Designing a minibinder against a Panacea domain protein

The target is a Panacea domain-containing protein from Burkholderiales.

Target sequence: MAYTALAVANAFIRVGEKHQCGPITPMKLQKLIYYAHAWHLHFTKKPLINEPFEKWKHGPVIPSIYHEFKDFGSGEITTFGTRPSGEDPDRLIFPIVRKDDANAWKLIEMVCRRYGKLDGVDLSIMTHRPGSAWSRTEHLNQPISDDLISAEVDGEPQHAGA

Starting binder sequence: RRPRLYLPDAAANAGRPLPGLPVEDPSFEEIRDFVRRLLRRGSDRDAPLQIAEEVRRLLADHGVRLTVGPDDITLTRFRRER

Here is the predicted structure of the unmutated complex.
Amino acid sequence: MAYTALAVANAFIRVGEKHQCGPITPMKLQKLIYYAHAWHLHFTKKPLINEPFEKWKHGPVIPSIYHEFKDFGSGEITTFGTRPSGEDPDRLIFPIVRKDDANAWKLIEMVCRRYGKLDGVDLSIMTHRPGSAWSRTEHLNQPISDDLISAEVDGEPQHAGA
Amino acid sequence: RRPRLYLPDAAANAGRPLPGLPVEDPSFEEIRDFVRRLLRRGSDRDAPLQIAEEVRRLLADHGVRLTVGPDDITLTRFRRER
């Protein structure tokens, strides 16, 4: 079962420091969750995140994540992401990756190891390269298809340096 | 005499007001912002669940309940008891 974008975002915000993701800025967060989604598609043929990435001028973006964290600008995110519970002003939801979902946590840790030392600008450049899902999507503000996202990582070695 | 919210690491935070809370009787919005920052603390994947358990009573004193589920942690406002 796929997660909300905020659940995966909160997972990276939680464990990023321990797994050498470095400071998590809004731009870096978008790219970490993008590659987590891409590799999940590669390994399982199923989406990790149940919200679409959209083609924005500066790269793939999930809008809910953009709006939740935009006030941090280029700075480190210091709070968990939340969503409202429908129209109930007295409830707030902190989505999480399930404690017992070992495969999801292994994936998040792998993404941190593989991409965590790159800053958000480096990761943004990677998502604009020729052949990327972003580059192969025709129009701005269009959803980027999961087929294109999976194809972007299909040729990359998972066990580099083994 | 109104209770203050304190961080779960009582030895490190004993008697100090919570970071970013301007008053002893915080609004629900101020408690939400506190909980957002509190759940961020630590680097263990299970830390949010542990933190929620530790602060449950303190938040209840301010009319707020944390509920820990498999897919989320939920913050809910309720009436304080007299």

The structures and binding effects described here, however plausible, are computed predictions rather than measurements.

The first design makes the edit F28→Y and is expected to be a stronger binder than the starting sequence. The phenylalanine, in the binder's first helix, rests against the target's D90, whereas the tyrosine only grazes P89, D90 and R91. Its hydroxyl may suit this polar spot, and elsewhere the binder's D46 gains a salt bridge to the target's K99, but the contacts do not clearly explain the gain. The edit is kept, making this the best design so far.

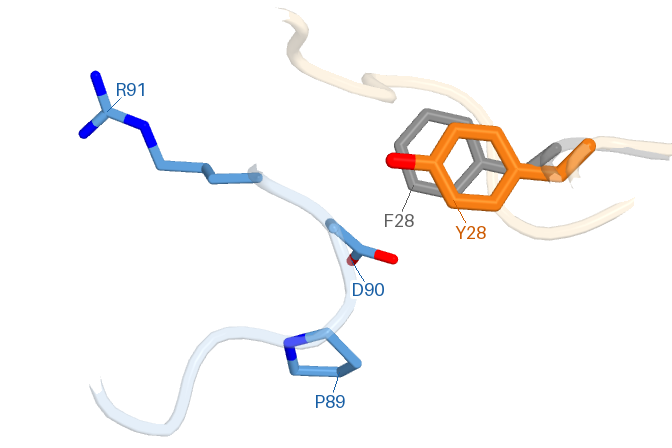
F28→Y near the target's P89, D90 and R91, with the old side chain gray, the new one orange and target residues blue. Here and below, any dashes link polar atoms that lie close in one sampled model; the text follows the consensus of the predictions, so the two can differ.

Combining R36→W, R40→S and T76→R gives what is expected to be a much weaker binder. On the helix, tryptophan still lies against the target's T79 and F80 but loses arginine's salt bridge to E68, its backbone hydrogen bond with F80 and its contacts with T82 and F94. Serine gives up the target's I13, E76, T78 and T79. The new R76, on the binder's second strand, pairs with the target's D88, which apparently cannot compensate. The edits are discarded.

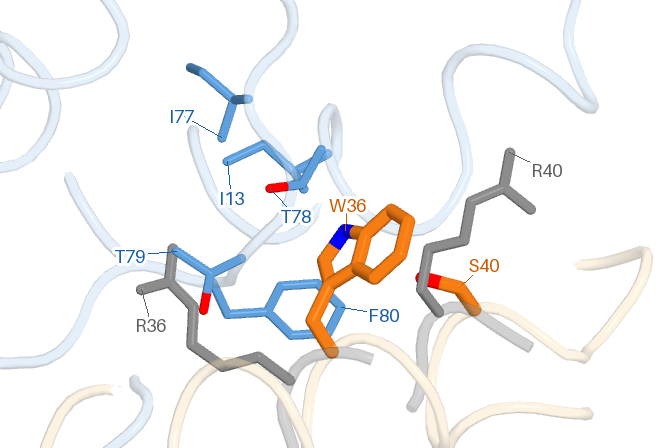
R36→W and R40→S beside the target's I13 and I77 to F80, with the old binder laid onto the new pose.

With V35→L, R40→A and D71→E, the design is expected to bind about as well as the best design so far. Leucine makes less contact than valine with the target's F94. Alanine loses the salt bridge to the target's E76 but touches T79 and F80, while glutamate, in the loop before the second strand, preserves the bonds to the target's I96 and R98. The binder's R40 thus seems dispensable, at least in this combination. None of the three is kept.

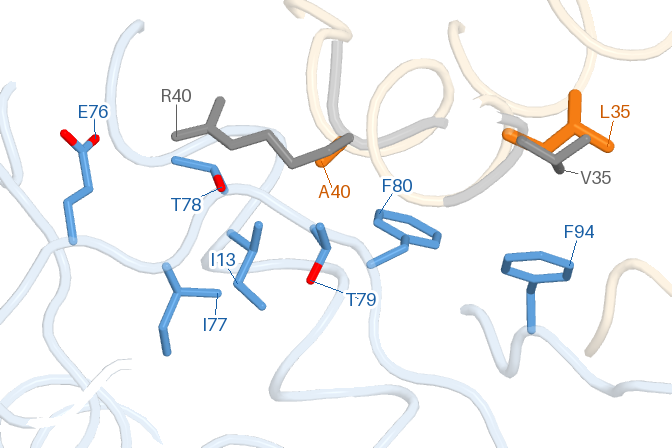
R40→A and V35→L with the target's I13, E76 to F80, and F94.

T74→V alone also leaves the expected binding essentially unchanged. This second-strand threonine lies against the target's R91 and I93, which the similarly shaped valine only brushes. The hydroxyl probably contributes little, but threonine stays.

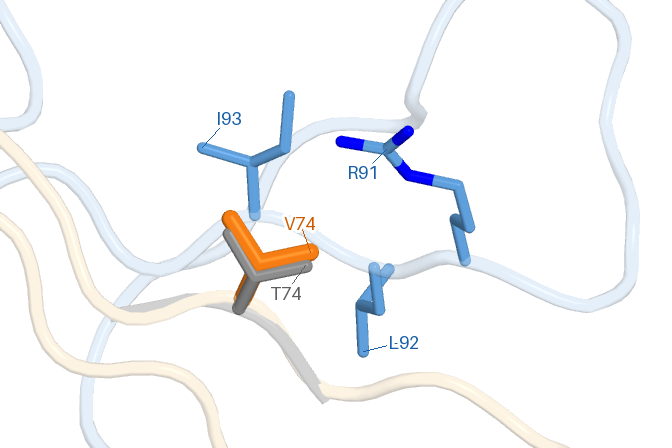
T74→V opposite the target's R91, L92 and I93.

A much weaker binder is expected from G42→D, A47→Y and P48→F, all in the loop after the helix. Aspartate reaches the target's R14 and K18, tyrosine finds no lasting partner, and phenylalanine touches R14 as proline does. These contacts do not account for the loss. Glycine and proline have unusual backbone preferences, so replacing them may disturb the loop. The edits are dropped.

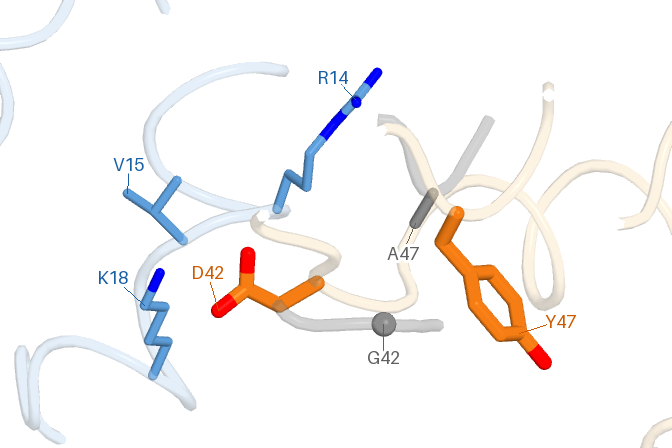
G42→D and A47→Y near the target's R14, V15 and K18.

The design with R36→Y, A47→V and L75→I is expected to be a far weaker binder and is set aside. Isoleucine retains leucine's backbone bond to the target's L92 and its contact with F94, and valine has no stable contact. Tyrosine sits against the target's I13, T78, T79 and F80 without arginine's polar bonds. The binder's L39 also loses the target's F94, and its R40 loses I13 and E76, suggesting that the ring shifts the helix.

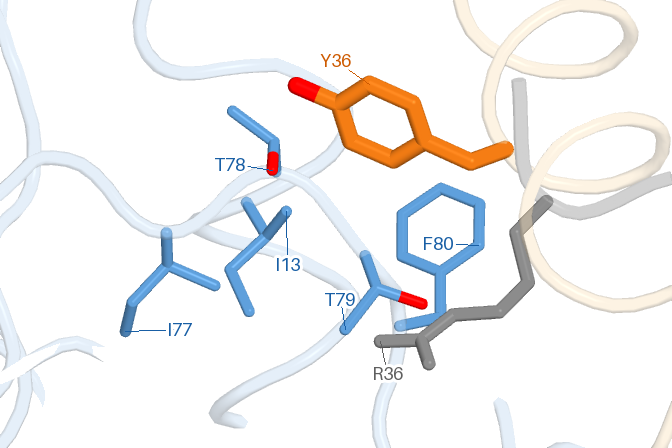
R36→Y against the target's I13 and I77 to F80, with the old binder laid onto the new pose.

When R36→Y comes with G42→E and P70→T, a far weaker binder is again expected. The two loop edits change little locally: glutamate skims the target's R14, and threonine replaces proline against R98. The binder's L39 and R40 suffer the same losses as before. This repetition points to the aromatic ring at binder position 36, although that edit is never isolated. Nothing is carried forward.

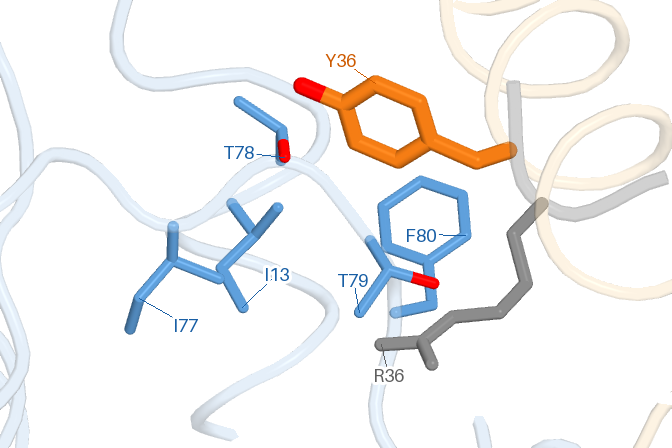
R36→Y beside the target's I13 and I77 to F80, with the old binder superimposed on the new pose.

Together, D44→T, L75→Y and R80→Y are expected to make a much weaker binder. In the binder's loops, position 44 remains marginal and position 80 stays clear of the target. On the strand, Y75 keeps its backbone bond and touches the target's L92 and F94. The salt bridge from the binder's D46 to the target's K99 disappears, but it also does so without penalty in the V35→L design, so the cause is unclear. The edits are not retained.

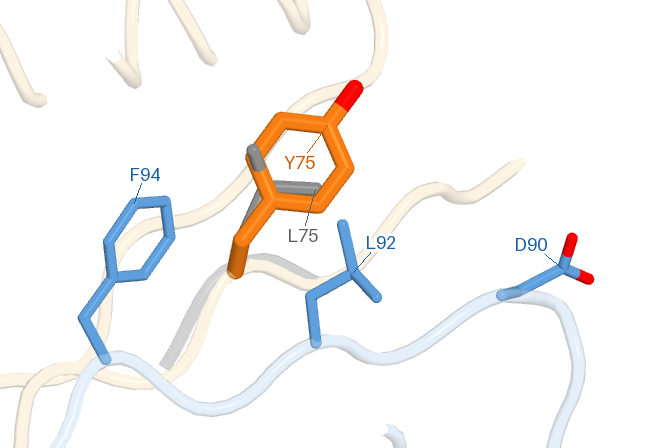
L75→Y beside the target's D90, L92 and F94.

On its own, P48→F is expected to give a weaker binder, and proline stays. Both side chains contact the target's R14, so the contacts offer no explanation. Proline's rigidity may help to shape the loop in this sequence.

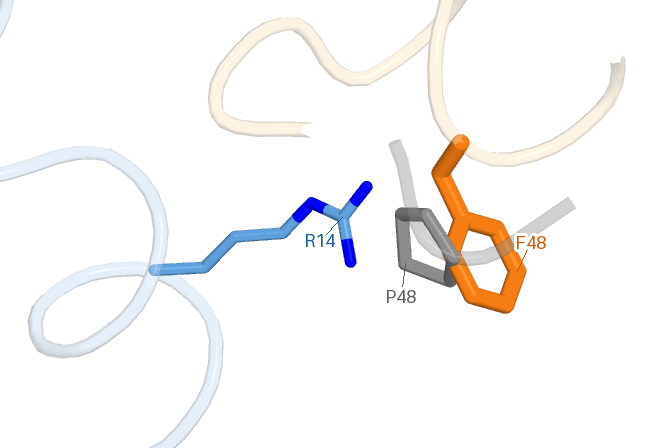
P48→F next to the target's R14.

The edits Y28→S, R45→P and D71→E yield a design expected to be a far weaker binder. Serine only brushes the target's L92, away from tyrosine's neighbours. Proline, in the loop after the helix, keeps the target's W105 but trades K99 for V15, and glutamate touches R98 without a salt bridge. The binder's R36 also loses its backbone bond with the target's F80. Removing the ring or stiffening the loop could unsettle the helix, and the set is discarded.

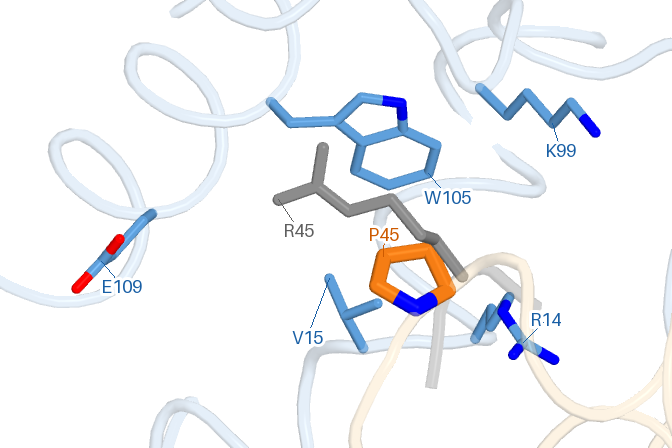
R45→P among the target's R14, V15, K99, W105 and E109.

D71→E by itself is expected to be neither a stronger nor a weaker binder and is not adopted. The backbone bond to the target's I96 survives, while the salt bridge to R98 becomes a simple contact. The previous design's loss therefore probably involves its other edits.

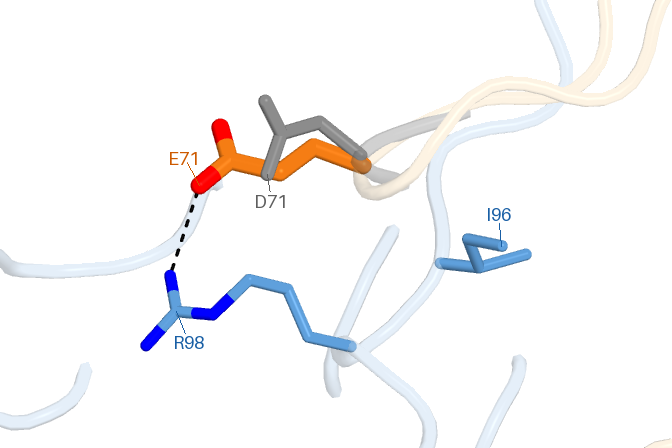
D71→E with the target's I96 and R98.

Joining R32→Q and V68→R to D71→E produces what is expected to be a stronger binder. On the helix, glutamine rests against the target's L92 as arginine does. R68, on the first strand, just reaches the target's I96 and K99, where valine has no lasting contact. The binder's E71 now bridges to the target's R98, and its R36 gains a hydrogen bond to T82. Both bonds also appear in the neutral V35→L design, so the gain probably involves Q32 or R68, for reasons the contacts leave open. All three edits enter the best design so far.

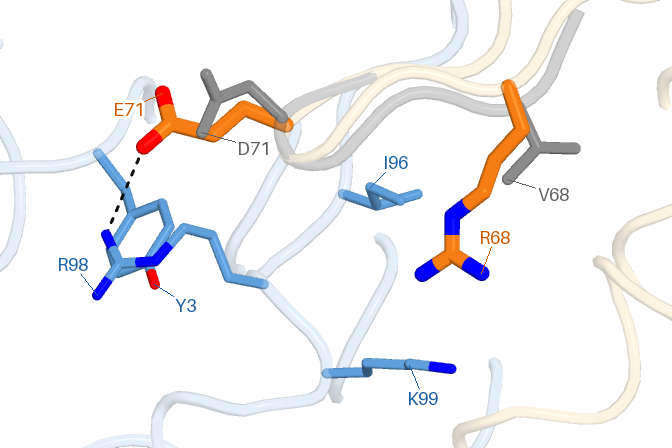
D71→E and V68→R near the target's Y3, I96, R98 and K99.

Adding V35→L, R45→W and E71→F is expected to make a much weaker binder. Leucine still meets the target's F94, but tryptophan leaves W105 for R14, I96 and K99. Phenylalanine keeps the backbone bond to the target's I96 and touches Y3 and R98, yet cannot form a salt bridge. Aromatic rings may be poor substitutes for charges in these loops, and the edits are rejected.

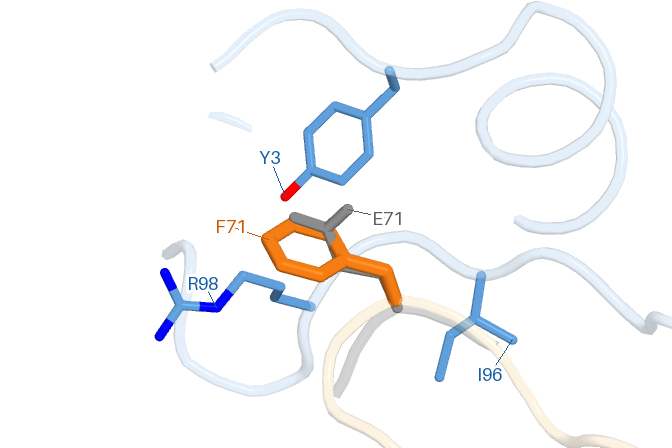
E71→F beside the target's Y3, I96 and R98.

A weaker binder is expected from the single edit G42→F. The ring makes no persistent target contact, and the binder's L39 and R41 both lose their backbone hydrogen bonds to the target's R14. Glycine probably permits the turn that positions this backbone, and it is retained.

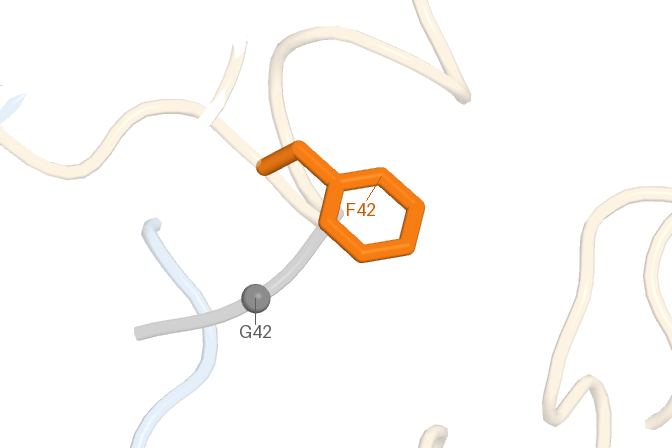
G42→F, with the old binder laid onto the new pose and no target residue close enough to be drawn.

With P48→F, L49→E and Q50→N, the design is expected to be a stronger binder, and all three are kept. Phenylalanine leaves the target's R14, while glutamate and asparagine, replacing residues without lasting contacts, come lightly against K99 and R14 respectively. Three salt bridges appear nearby: the binder's D44, R45 and D46 pair with the target's R14, E109 and K99. The edits may reshape the loop to align these charges. Since P48→F alone is unfavorable earlier, its effect seems to depend on the surrounding sequence.

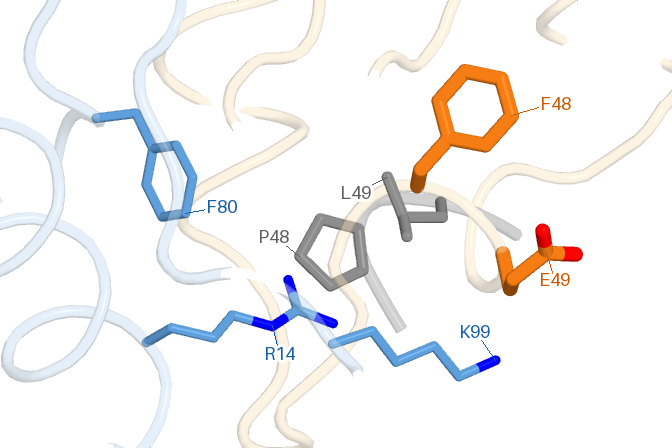
L49→E and P48→F near the target's R14, F80 and K99.

This design is the best overall and is expected to be a far stronger binder than the start. It carries F28→Y, R32→Q, P48→F, L49→E, Q50→N, V68→R and D71→E.

Final binder sequence: RRPRLYLPDAAANAGRPLPGLPVEDPSYEEIQDFVRRLLRRGSDRDAFENIAEEVRRLLADHGVRLTRGPEDITLTRFRRER

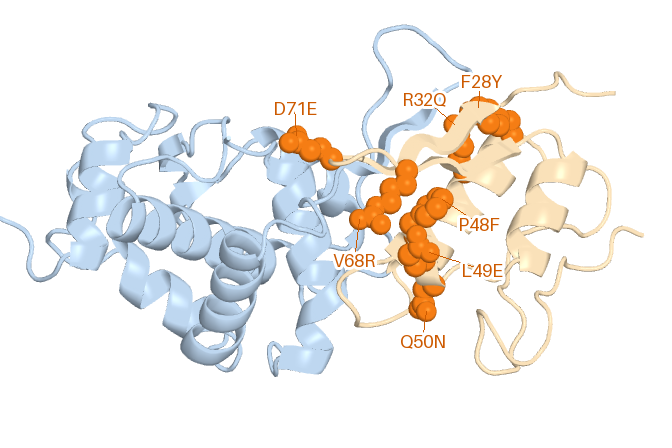
The final complex, with the target pale blue, the binder pale orange and side chains that differ from the start shown as orange spheres.

The predictions favor a binder whose residues 71, 73, 75 and 77 form backbone hydrogen bonds with the target's I96, F94, L92 and D90. Aliphatic side chains at binder positions 35, 39 and 75 cover the target's F94. Arginine is favored at binder position 36, against the target's T79, F80 and T82, and tyrosine at 28, where it hydrogen bonds to the backbone of the target's D90 in the final model. Charges complete the interface, with acids at binder positions 44, 46 and 71 facing the target's R14, K99 and R98, and arginines at 45 and 77 facing its E109 and D90.

Binder positions 40 and 74 appear more tolerant. The predictions argue against replacing the binder's G42, against P48→F without accompanying edits and, on evidence from combined edits only, against aromatic rings at binder positions 36, 45, 71 and 75.